Client: An arginine stands out on a helix of my target, a bacterial pyridoxamine 5'-phosphate oxidase, at a site that also includes aromatic side chains. How does my 75-residue minibinder meet it?

Target sequence: MINEKLLEVMSNEGVVSIVSWNNEEAHVVNTWNSYLTVVGSDRVLIPAAGMRRTQKNVEINDKVKITLGSKEVMGHRNMGTGFLIEGTAKFVEAGTEFEMMKDKFPFLSRVLEITVISAKQTL

Starting binder: MSEGEKEEVLALLRKMVRLVASGDPSKFEELMEEYEKLKAVSPTMARYFVAVIFQSEDDTEEETMEDLRRLVEAQ

In silico complex, binder last:
């Protein structure tokens, strides 16, 4: 689940890649480490202002893969580490968590909620 | 923002969205000129443009403008 090392990566700025797919192809969208808001031990909320292809893919198959990293965080052997997160995704348009995220990121039109299945350190 | 300022911001945003969509690196100076005009009128919408465009890679220009228009109207 979301461990202390992953939280440390998230506290350093970097690029997050979110991969979704349909029957024909994969689609990748980016966001920032600093946009990720952790809730509990297994949920991540992300502001979405576009992501229309990602949303279409998630409505067909809610599985996603996510990568992020930071060269500022010590890895297993050397400085720099990253994570592969596998999870399910859902777009949320209302509710307490939506309002909380809208306050933090006023540009969003939806919240992308990730429920983490696994998070593996990759370096 | 006044209604006149909103119309000015929308016109700048529409031009900027088209410049980004062209994918033409020779248009970068023109894009930066428009960005500076936008920032002078609305620093908030300049920041929102960057956030929106970063996530709108596969959106149509019209879909991106729909998102930006909604943000302008909320100003």
């Amino acid at each position: 689940m979301i461990n202390e090392k992953l939280l440390e990566v998230m506290s350093n700025e970097g690029v997050v890649s979110i991969v979704s797919w349909n029957n024909e192809e994969a689609h990748v969208v980016n966001t920032w480490n600093s946009y990720l808001t952790v809730v509990g031990s297994d949920r991540v909320l992300i502001p979405a202002a576009g992501m229309r292809r990602t949303q279409k893919n998630v409505e067909i198959n809610d599985k996603v893969k996510i990568t992020l990293g930071s060269k500022e965080v010590m890895g297993h052997r050397n400085m720099g580490t990253g994570f592969l997160i596998e999870g399910t995704a859902k777009f949320v348009e209302a509710g307490t968590e939506f309002e909380m995220m809208k306050d933090k990121f006023p540009f969003l039109s939806r919240v992308l909620e990730i429920t983490v299945i696994s998070a593996k350190q990759t370096l | 923002m006044s209604e006149g300022e909103k119309e000015e911001v929308l016109a700048l945003l529409r031009k900027m969205v088209r410049l980004v969509a062209s994918g033409d690196p020779s248009k970068f100076e023109e894009l930066m000129e428009e960005y500076e005009k936008l920032k002078a009128v609305s620093p908030t919408m300049a920041r929102y443009f960057v956030a929106v465009i970063f996530q709108s890679e596969d959106d149509t220009e019209e879909e991106t403008m729909e998102d930006l228009r909604r943000l302008v109207e909320a100003q």

Consultant: Every structure and outcome we discuss is computed, and none is measured. The binder's Asp59, Glu63 and Asp67 gather around that arginine, target Arg52. On binder helix 3, Phe54 lies against target Asn30, Thr31 and Trp32, while Gln55 hydrogen-bonds to the target backbone. Binder Tyr48, Ala51 and Leu71 meet target Phe107.

Client: Hypothetically, would D59Y make this binder worse or better at binding?

Consultant: Far worse, by prediction. Binder Asp59, in a loop, forms a salt bridge with target Arg52. The tyrosine variant has no reliable placement, so I can only infer that a bulky, neutral ring suits this spot poorly.

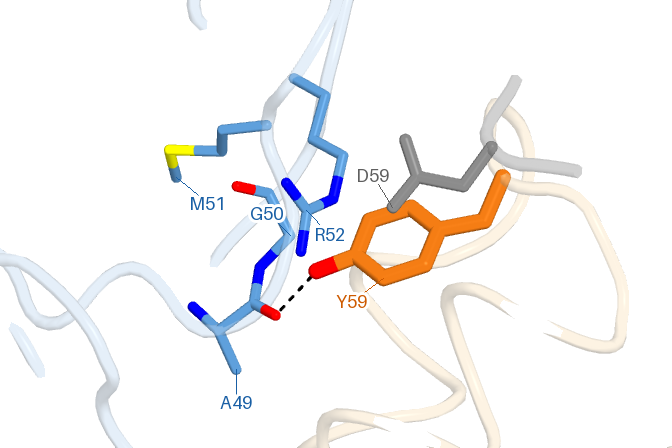
D59Y beside target Met51 and Arg52, with the old side chain gray, the new one orange and target residues blue. Only one of the repeated predictions is pictured each time, with dashes for its possible hydrogen bonds; some don't hold up in repeat predictions, and the text doesn't count them.

Client: Does A51Y+V52S+D67Y push affinity up or down?

Consultant: Predicted affinity goes far down. Originally, binder Ala51 rests on target Phe107, binder Val52 grazes target Ala49, and binder Asp67 pairs with target Arg52. The variant cannot be placed with confidence. Crowding and lost charge are plausible causes, but no substitution is tested alone.

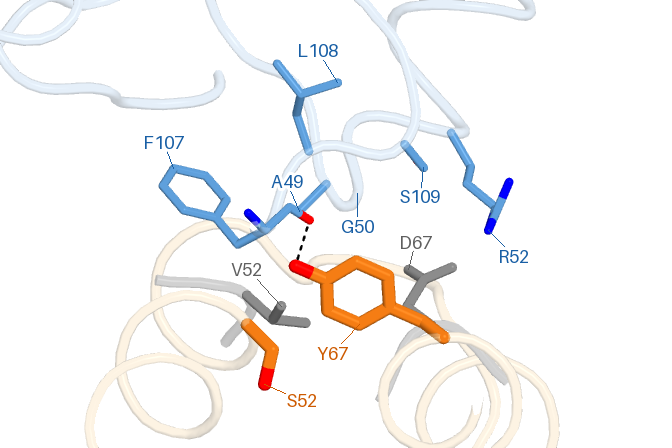
D67Y and V52S near target Ala49, Arg52 and Phe107.

Client: Is L71M worth pursuing for binding?

Consultant: Not for binding, which is predicted to stay about the same. On binder helix 4, methionine leans on target Phe107 as leucine does, suggesting that either hydrophobic chain serves. Contacts added elsewhere bring no clear benefit, and the starting design remains the current lead.

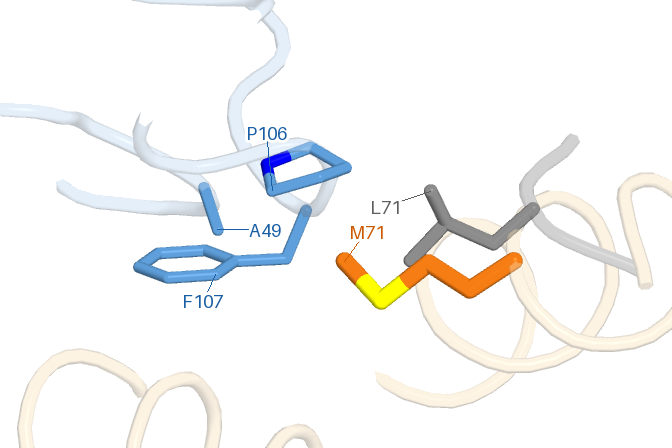
L71M near target Pro106 and Phe107.

Client: Does K39E+F54P+D59E sacrifice binding strength?

Consultant: No, modelled strength is preserved, though nothing is carried forward. Binder position 39 makes no lasting target contact either way. Binder Pro54 only brushes target Val29 and Asn30, giving up phenylalanine's packing. Binder Glu59 keeps the salt bridge and adds hydrogen bonds to the backbone of target Met51 and Arg52. Gains and losses may cancel.

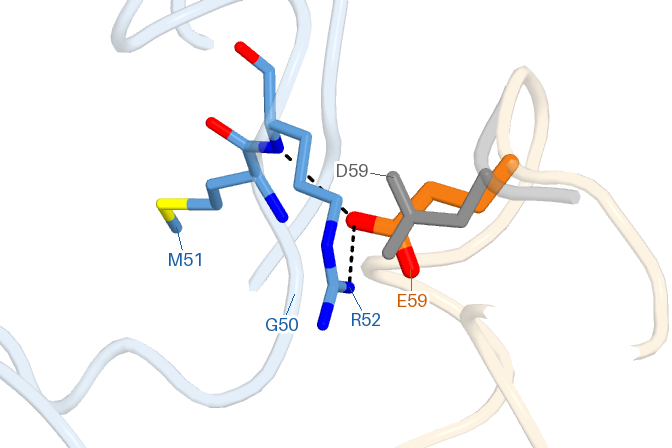
D59E beside target Gly50, Met51 and Arg52.

Client: Is D58G harmful or helpful to the complex?

Consultant: Helpful in the predictions, and it becomes the current lead. Binder Asp58 hydrogen-bonds to target His27, which glycine scarcely reaches. However, the backbone of binder Glu57 now bonds to that histidine, and binder Gln55 adds a bond to target Gly50. Glycine may let the loop settle more comfortably, even though binder Asp59 loses its salt bridge.

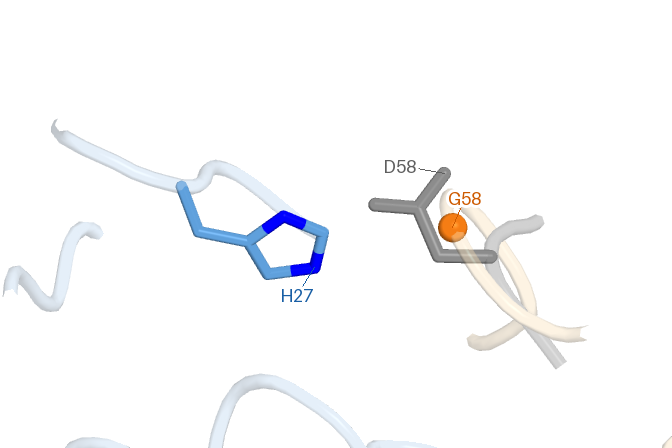
D58G beside target His27.

Client: Would P25Y+Y48W+F54P make binding worse or better?

Consultant: Far better, as computed, so this is now the current lead. Binder position 25 stays off the interface. Binder Trp48 covers target Pro106 and Phe107, where the previous lead's tyrosine meets only Phe107. Binder Pro54 packs less broadly than phenylalanine but gains a backbone hydrogen bond with target Asn30. Binder Val50 now engages target Trp32, and binder Ala51 meets target Tyr35. Helix 3 seems to sit more snugly, though no single substitution can take the credit.

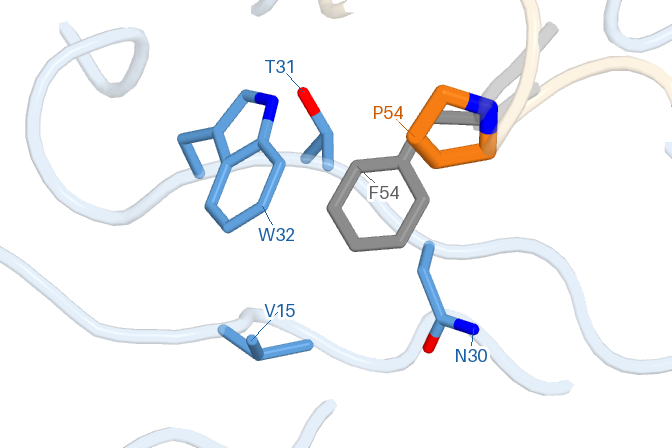
F54P against target Asn30, Thr31 and Trp32.

Client: I'd welcome your opinion on whether Q55F moves affinity up or down.

Consultant: Sharply down, in the model. Binder Gln55 hydrogen-bonds to the backbone of target Pro47, Ala49 and Gly50. Phenylalanine touches target Thr31, Tyr35 and Phe107, among others, but its ring cannot make those bonds. Binder Val50 and Ala51 also lose target Trp32 and Tyr35, respectively. Extra packing apparently cannot replace the polar fit.

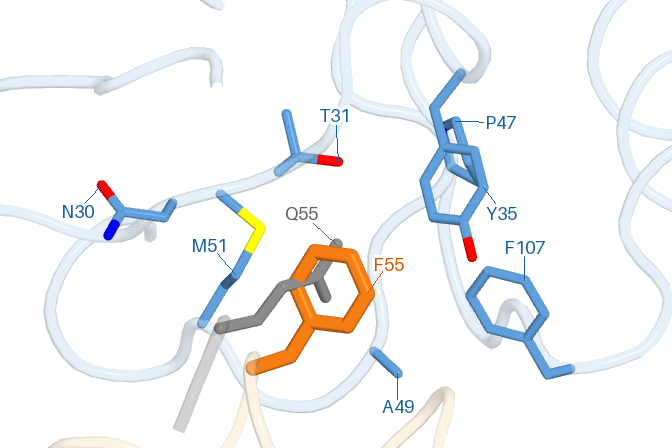
Q55F among target Tyr35, Pro47, Ala49 and Met51.

Client: Is the Q55L variant worth pursuing?

Consultant: No, it is expected to bind worse. Leucine is nearer glutamine's size and nestles against target Ala49 and Met51, yet the side-chain hydrogen bonds vanish again, as do the same contacts with target Trp32 and Tyr35. That points to the amide as the useful feature.

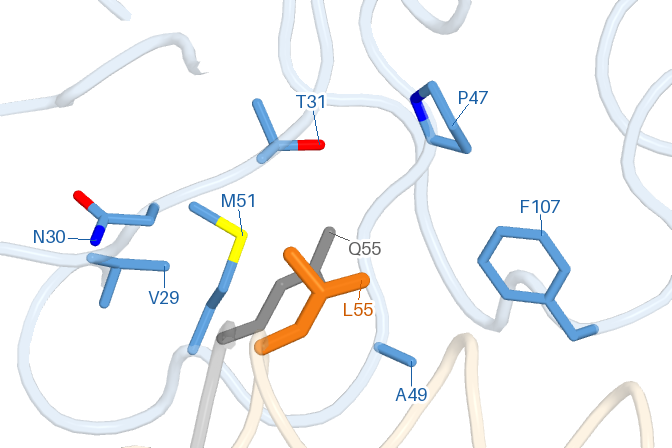
Q55L near target Pro47, Ala49 and Met51.

Client: Does P54M cost binding strength?

Consultant: Yes, predicted strength falls. Methionine keeps the backbone bond with target Asn30 and adds packing on target Thr31. However, binder Val50 loses its hydrogen bond to target Trp32, and binder Glu66 its salt bridge with target Arg52. Compact, rigid proline may position its neighbours better.

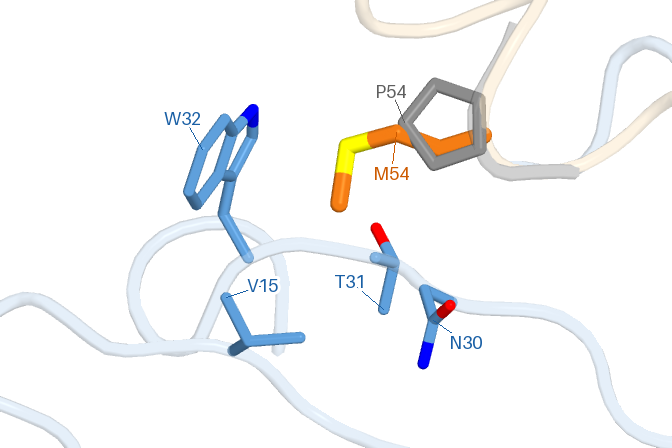
P54M against target Asn30, Thr31 and Trp32.

Client: Is W48Y+P54E+E57P harmful or helpful?

Consultant: Harmful, by prediction. Binder Tyr48 retains tryptophan's partners. Binder Glu54 trades proline's packing and backbone bond for a hydrogen bond to target Trp32, while binder Pro57 still bonds to target His27 but stops packing there. Binder Val50 and Ala51 lose target Trp32 and Tyr35. This step cannot separate the causes.

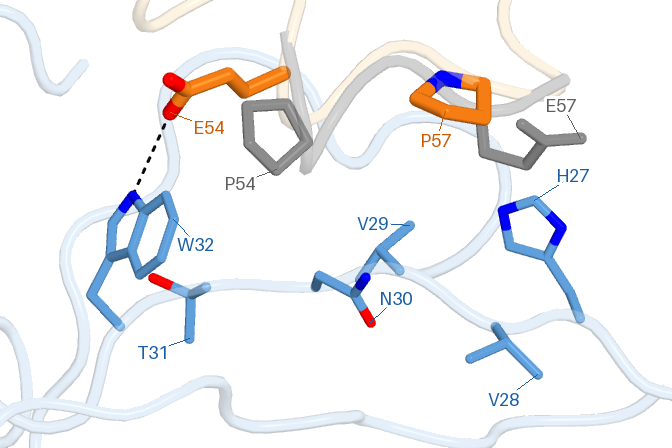
P54E and E57P along the target strand from His27 to Trp32.

Client: Hypothetically, would E29A make the binder better or worse?

Consultant: Neither, as modelled. Binder position 29, on helix 2, has no persistent target contact as glutamate or alanine, which probably explains the indifference. The current lead stays.

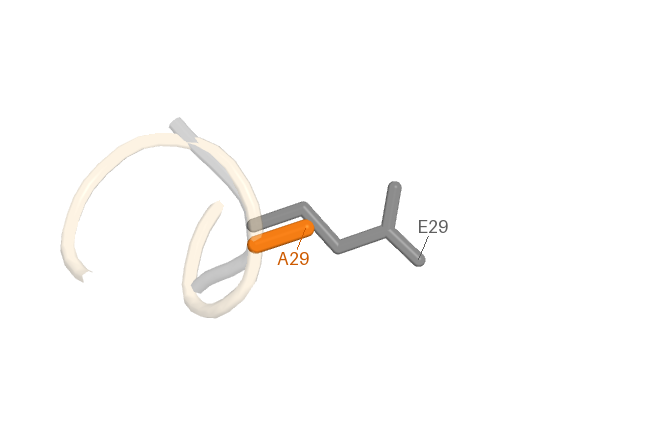
E29A, with no target residue close enough to draw.

Client: Which way does W48V+E66H+D67A push affinity?

Consultant: Down, the predictions say. The small valine loses tryptophan's contact with target Pro106 and Phe107. On binder helix 4, His66 and Ala67 give up the salt bridges to target Arg52, and binder Asp59 loses its bridge too. Both aromatic cover and charge pairing are reduced, and either could matter.

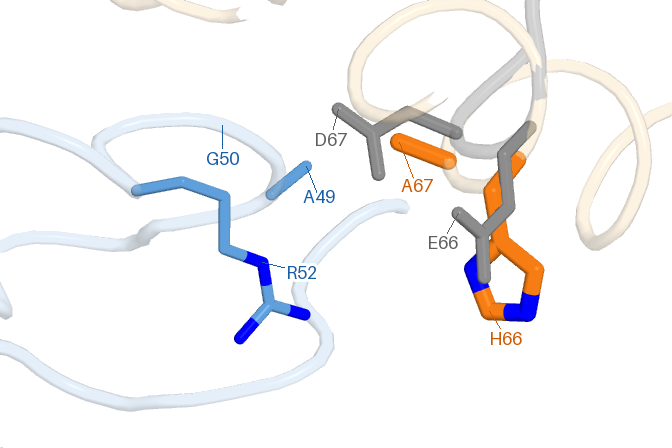
D67A and E66H near target Ala49, Gly50 and Arg52.

Client: Is V50N+E57L+D67L worth pursuing for binding?

Consultant: No, computed binding is worse. Binder Asn50 keeps the backbone bond to target Trp32 but lacks valine's packing. Binder Leu57 leaves target His27 for Val29, and binder Leu67 exchanges the salt bridge with target Arg52 for contact with target Ala49. The new hydrophobic contacts seem not to repay the losses.

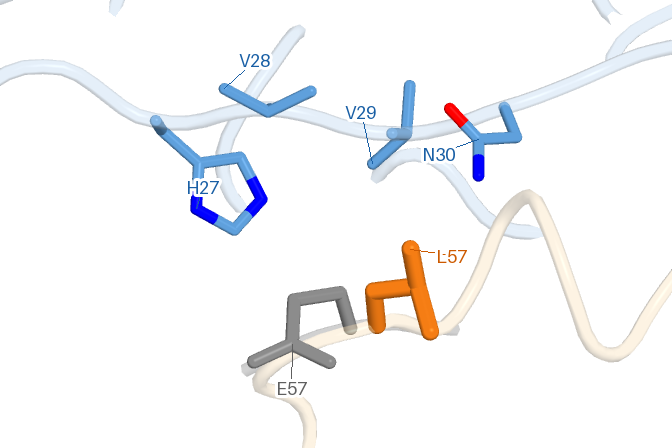
E57L near target His27 and Val29.

Client: Does V50A+Q55L+E63D sacrifice strength?

Consultant: Yes, a great deal of predicted strength. Binder Ala50 lets go of target Trp32, binder Leu55 lacks the amide's hydrogen bonds, and binder Pro54 parts from target Asn30. Binder Asp63 swaps a backbone bond to target Arg52 for a salt bridge. The drop is larger than with Q55L alone, suggesting that at least one other substitution adds harm.

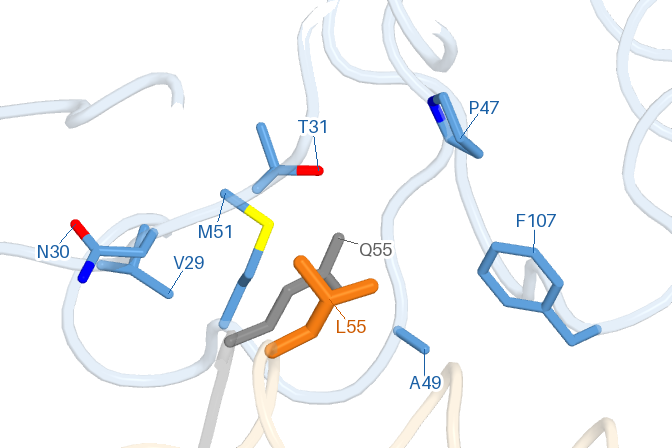
Q55L among target Thr31, Ala49 and Met51.

Client: Does E63P+E66R+L71Y help or harm the complex?

Consultant: It is predicted to harm it severely. In the current lead, binder Glu63 and Glu66 engage target Arg52, and binder Leu71 touches target Phe107. The variant finds no dependable position, so its contacts explain nothing. Proline might disturb helix 4, and the new arginine might repel the target's.

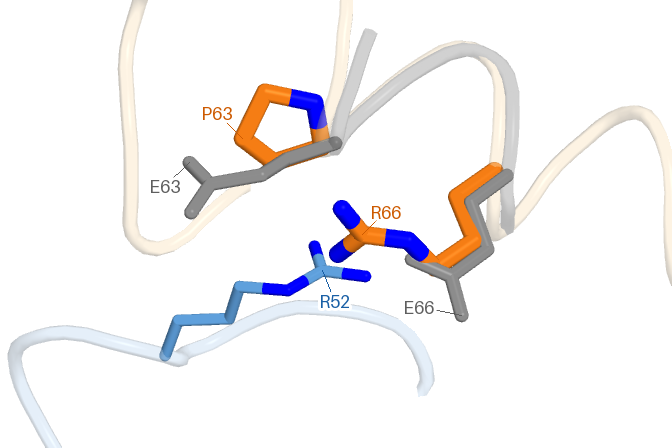
E63P and E66R near target Arg52, with the variant laid onto the earlier design's pose.

Client: Would A51T make binding worse or better?

Consultant: Far worse, as modelled. Threonine keeps alanine's contacts with target Tyr35 and Phe107 and even hydrogen-bonds to that tyrosine. But binder Val50 and Pro54 both stop packing against target Trp32. I infer that the branched side chain wedges helix 3 out of its close fit.

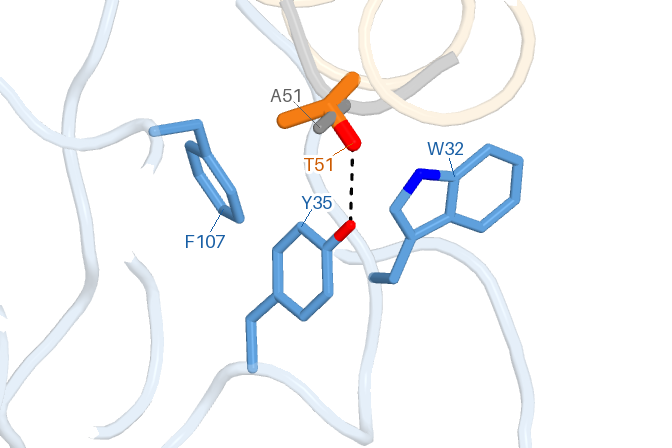
A51T among target Trp32, Tyr35 and Phe107.

Client: In your opinion, does W48Y+Q55G+G58D send affinity up or down?

Consultant: Far down, by prediction, and the binder shifts on the target. Binder Tyr48 still meets target Pro106 and Phe107, but binder Gly55 keeps only the backbone bond with target Met51. Binder Asp58 reaches beyond glycine's bond with target Arg53, adding bonds to target His27 and Thr54. Meanwhile, binder Val50 and Ala51 lose target Trp32 and Tyr35. Richer loop contacts apparently cannot offset a poorly anchored helix.

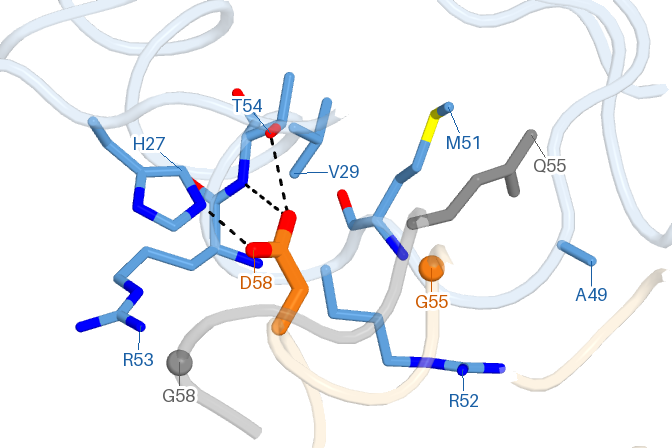
Q55G and G58D near target His27, Met51, Arg53 and Thr54.

Client: Which design comes out best overall?

Consultant: The one from step 6, carrying P25Y+Y48W+F54P+D58G. It is predicted to bind far better than the start, with a confidently modelled interface.

Its sequence: MSEGEKEEVLALLRKMVRLVASGDYSKFEELMEEYEKLKAVSPTMARWFVAVIPQSEGDTEEETMEDLRRLVEAQ

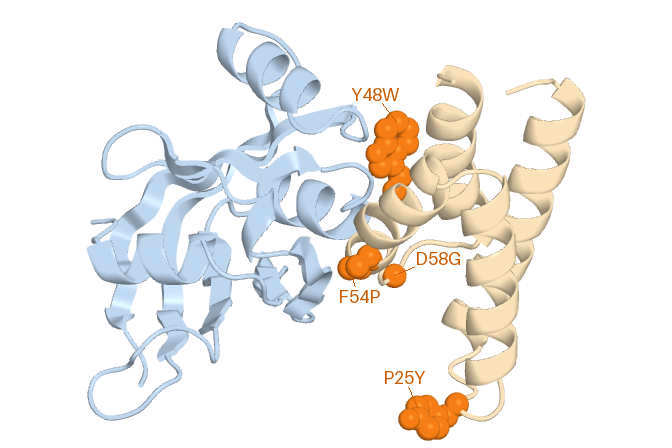
The whole final complex, with the target pale blue, the binder pale orange and side chains that differ from the start as orange spheres.

Client: So what does this target want from a binder?

Consultant: The predictions favor a closely seated helix 3. Single substitutions give the firmest support to binder Gln55, whose amide bonds to the target backbone, to a small Ala51 against target Tyr35 and Phe107, and to proline over methionine at binder position 54. They also favor glycine over aspartate at 58 in the following loop.

With less certainty, since the evidence comes from combined changes, they favor an aromatic at binder position 48 over target Pro106 and Phe107, a hydrophobic binder Val50 on target Trp32, and acidic binder residues at 59, 63, 66 and 67 around target Arg52. Leucine or methionine serves at binder position 71.

In the binder, they argue against hydrophobic replacements at 55, added bulk at 51, tyrosine at 59 and stripping away the acidic cluster. A new contact is a poor trade in these models when it loosens the hold on target Trp32.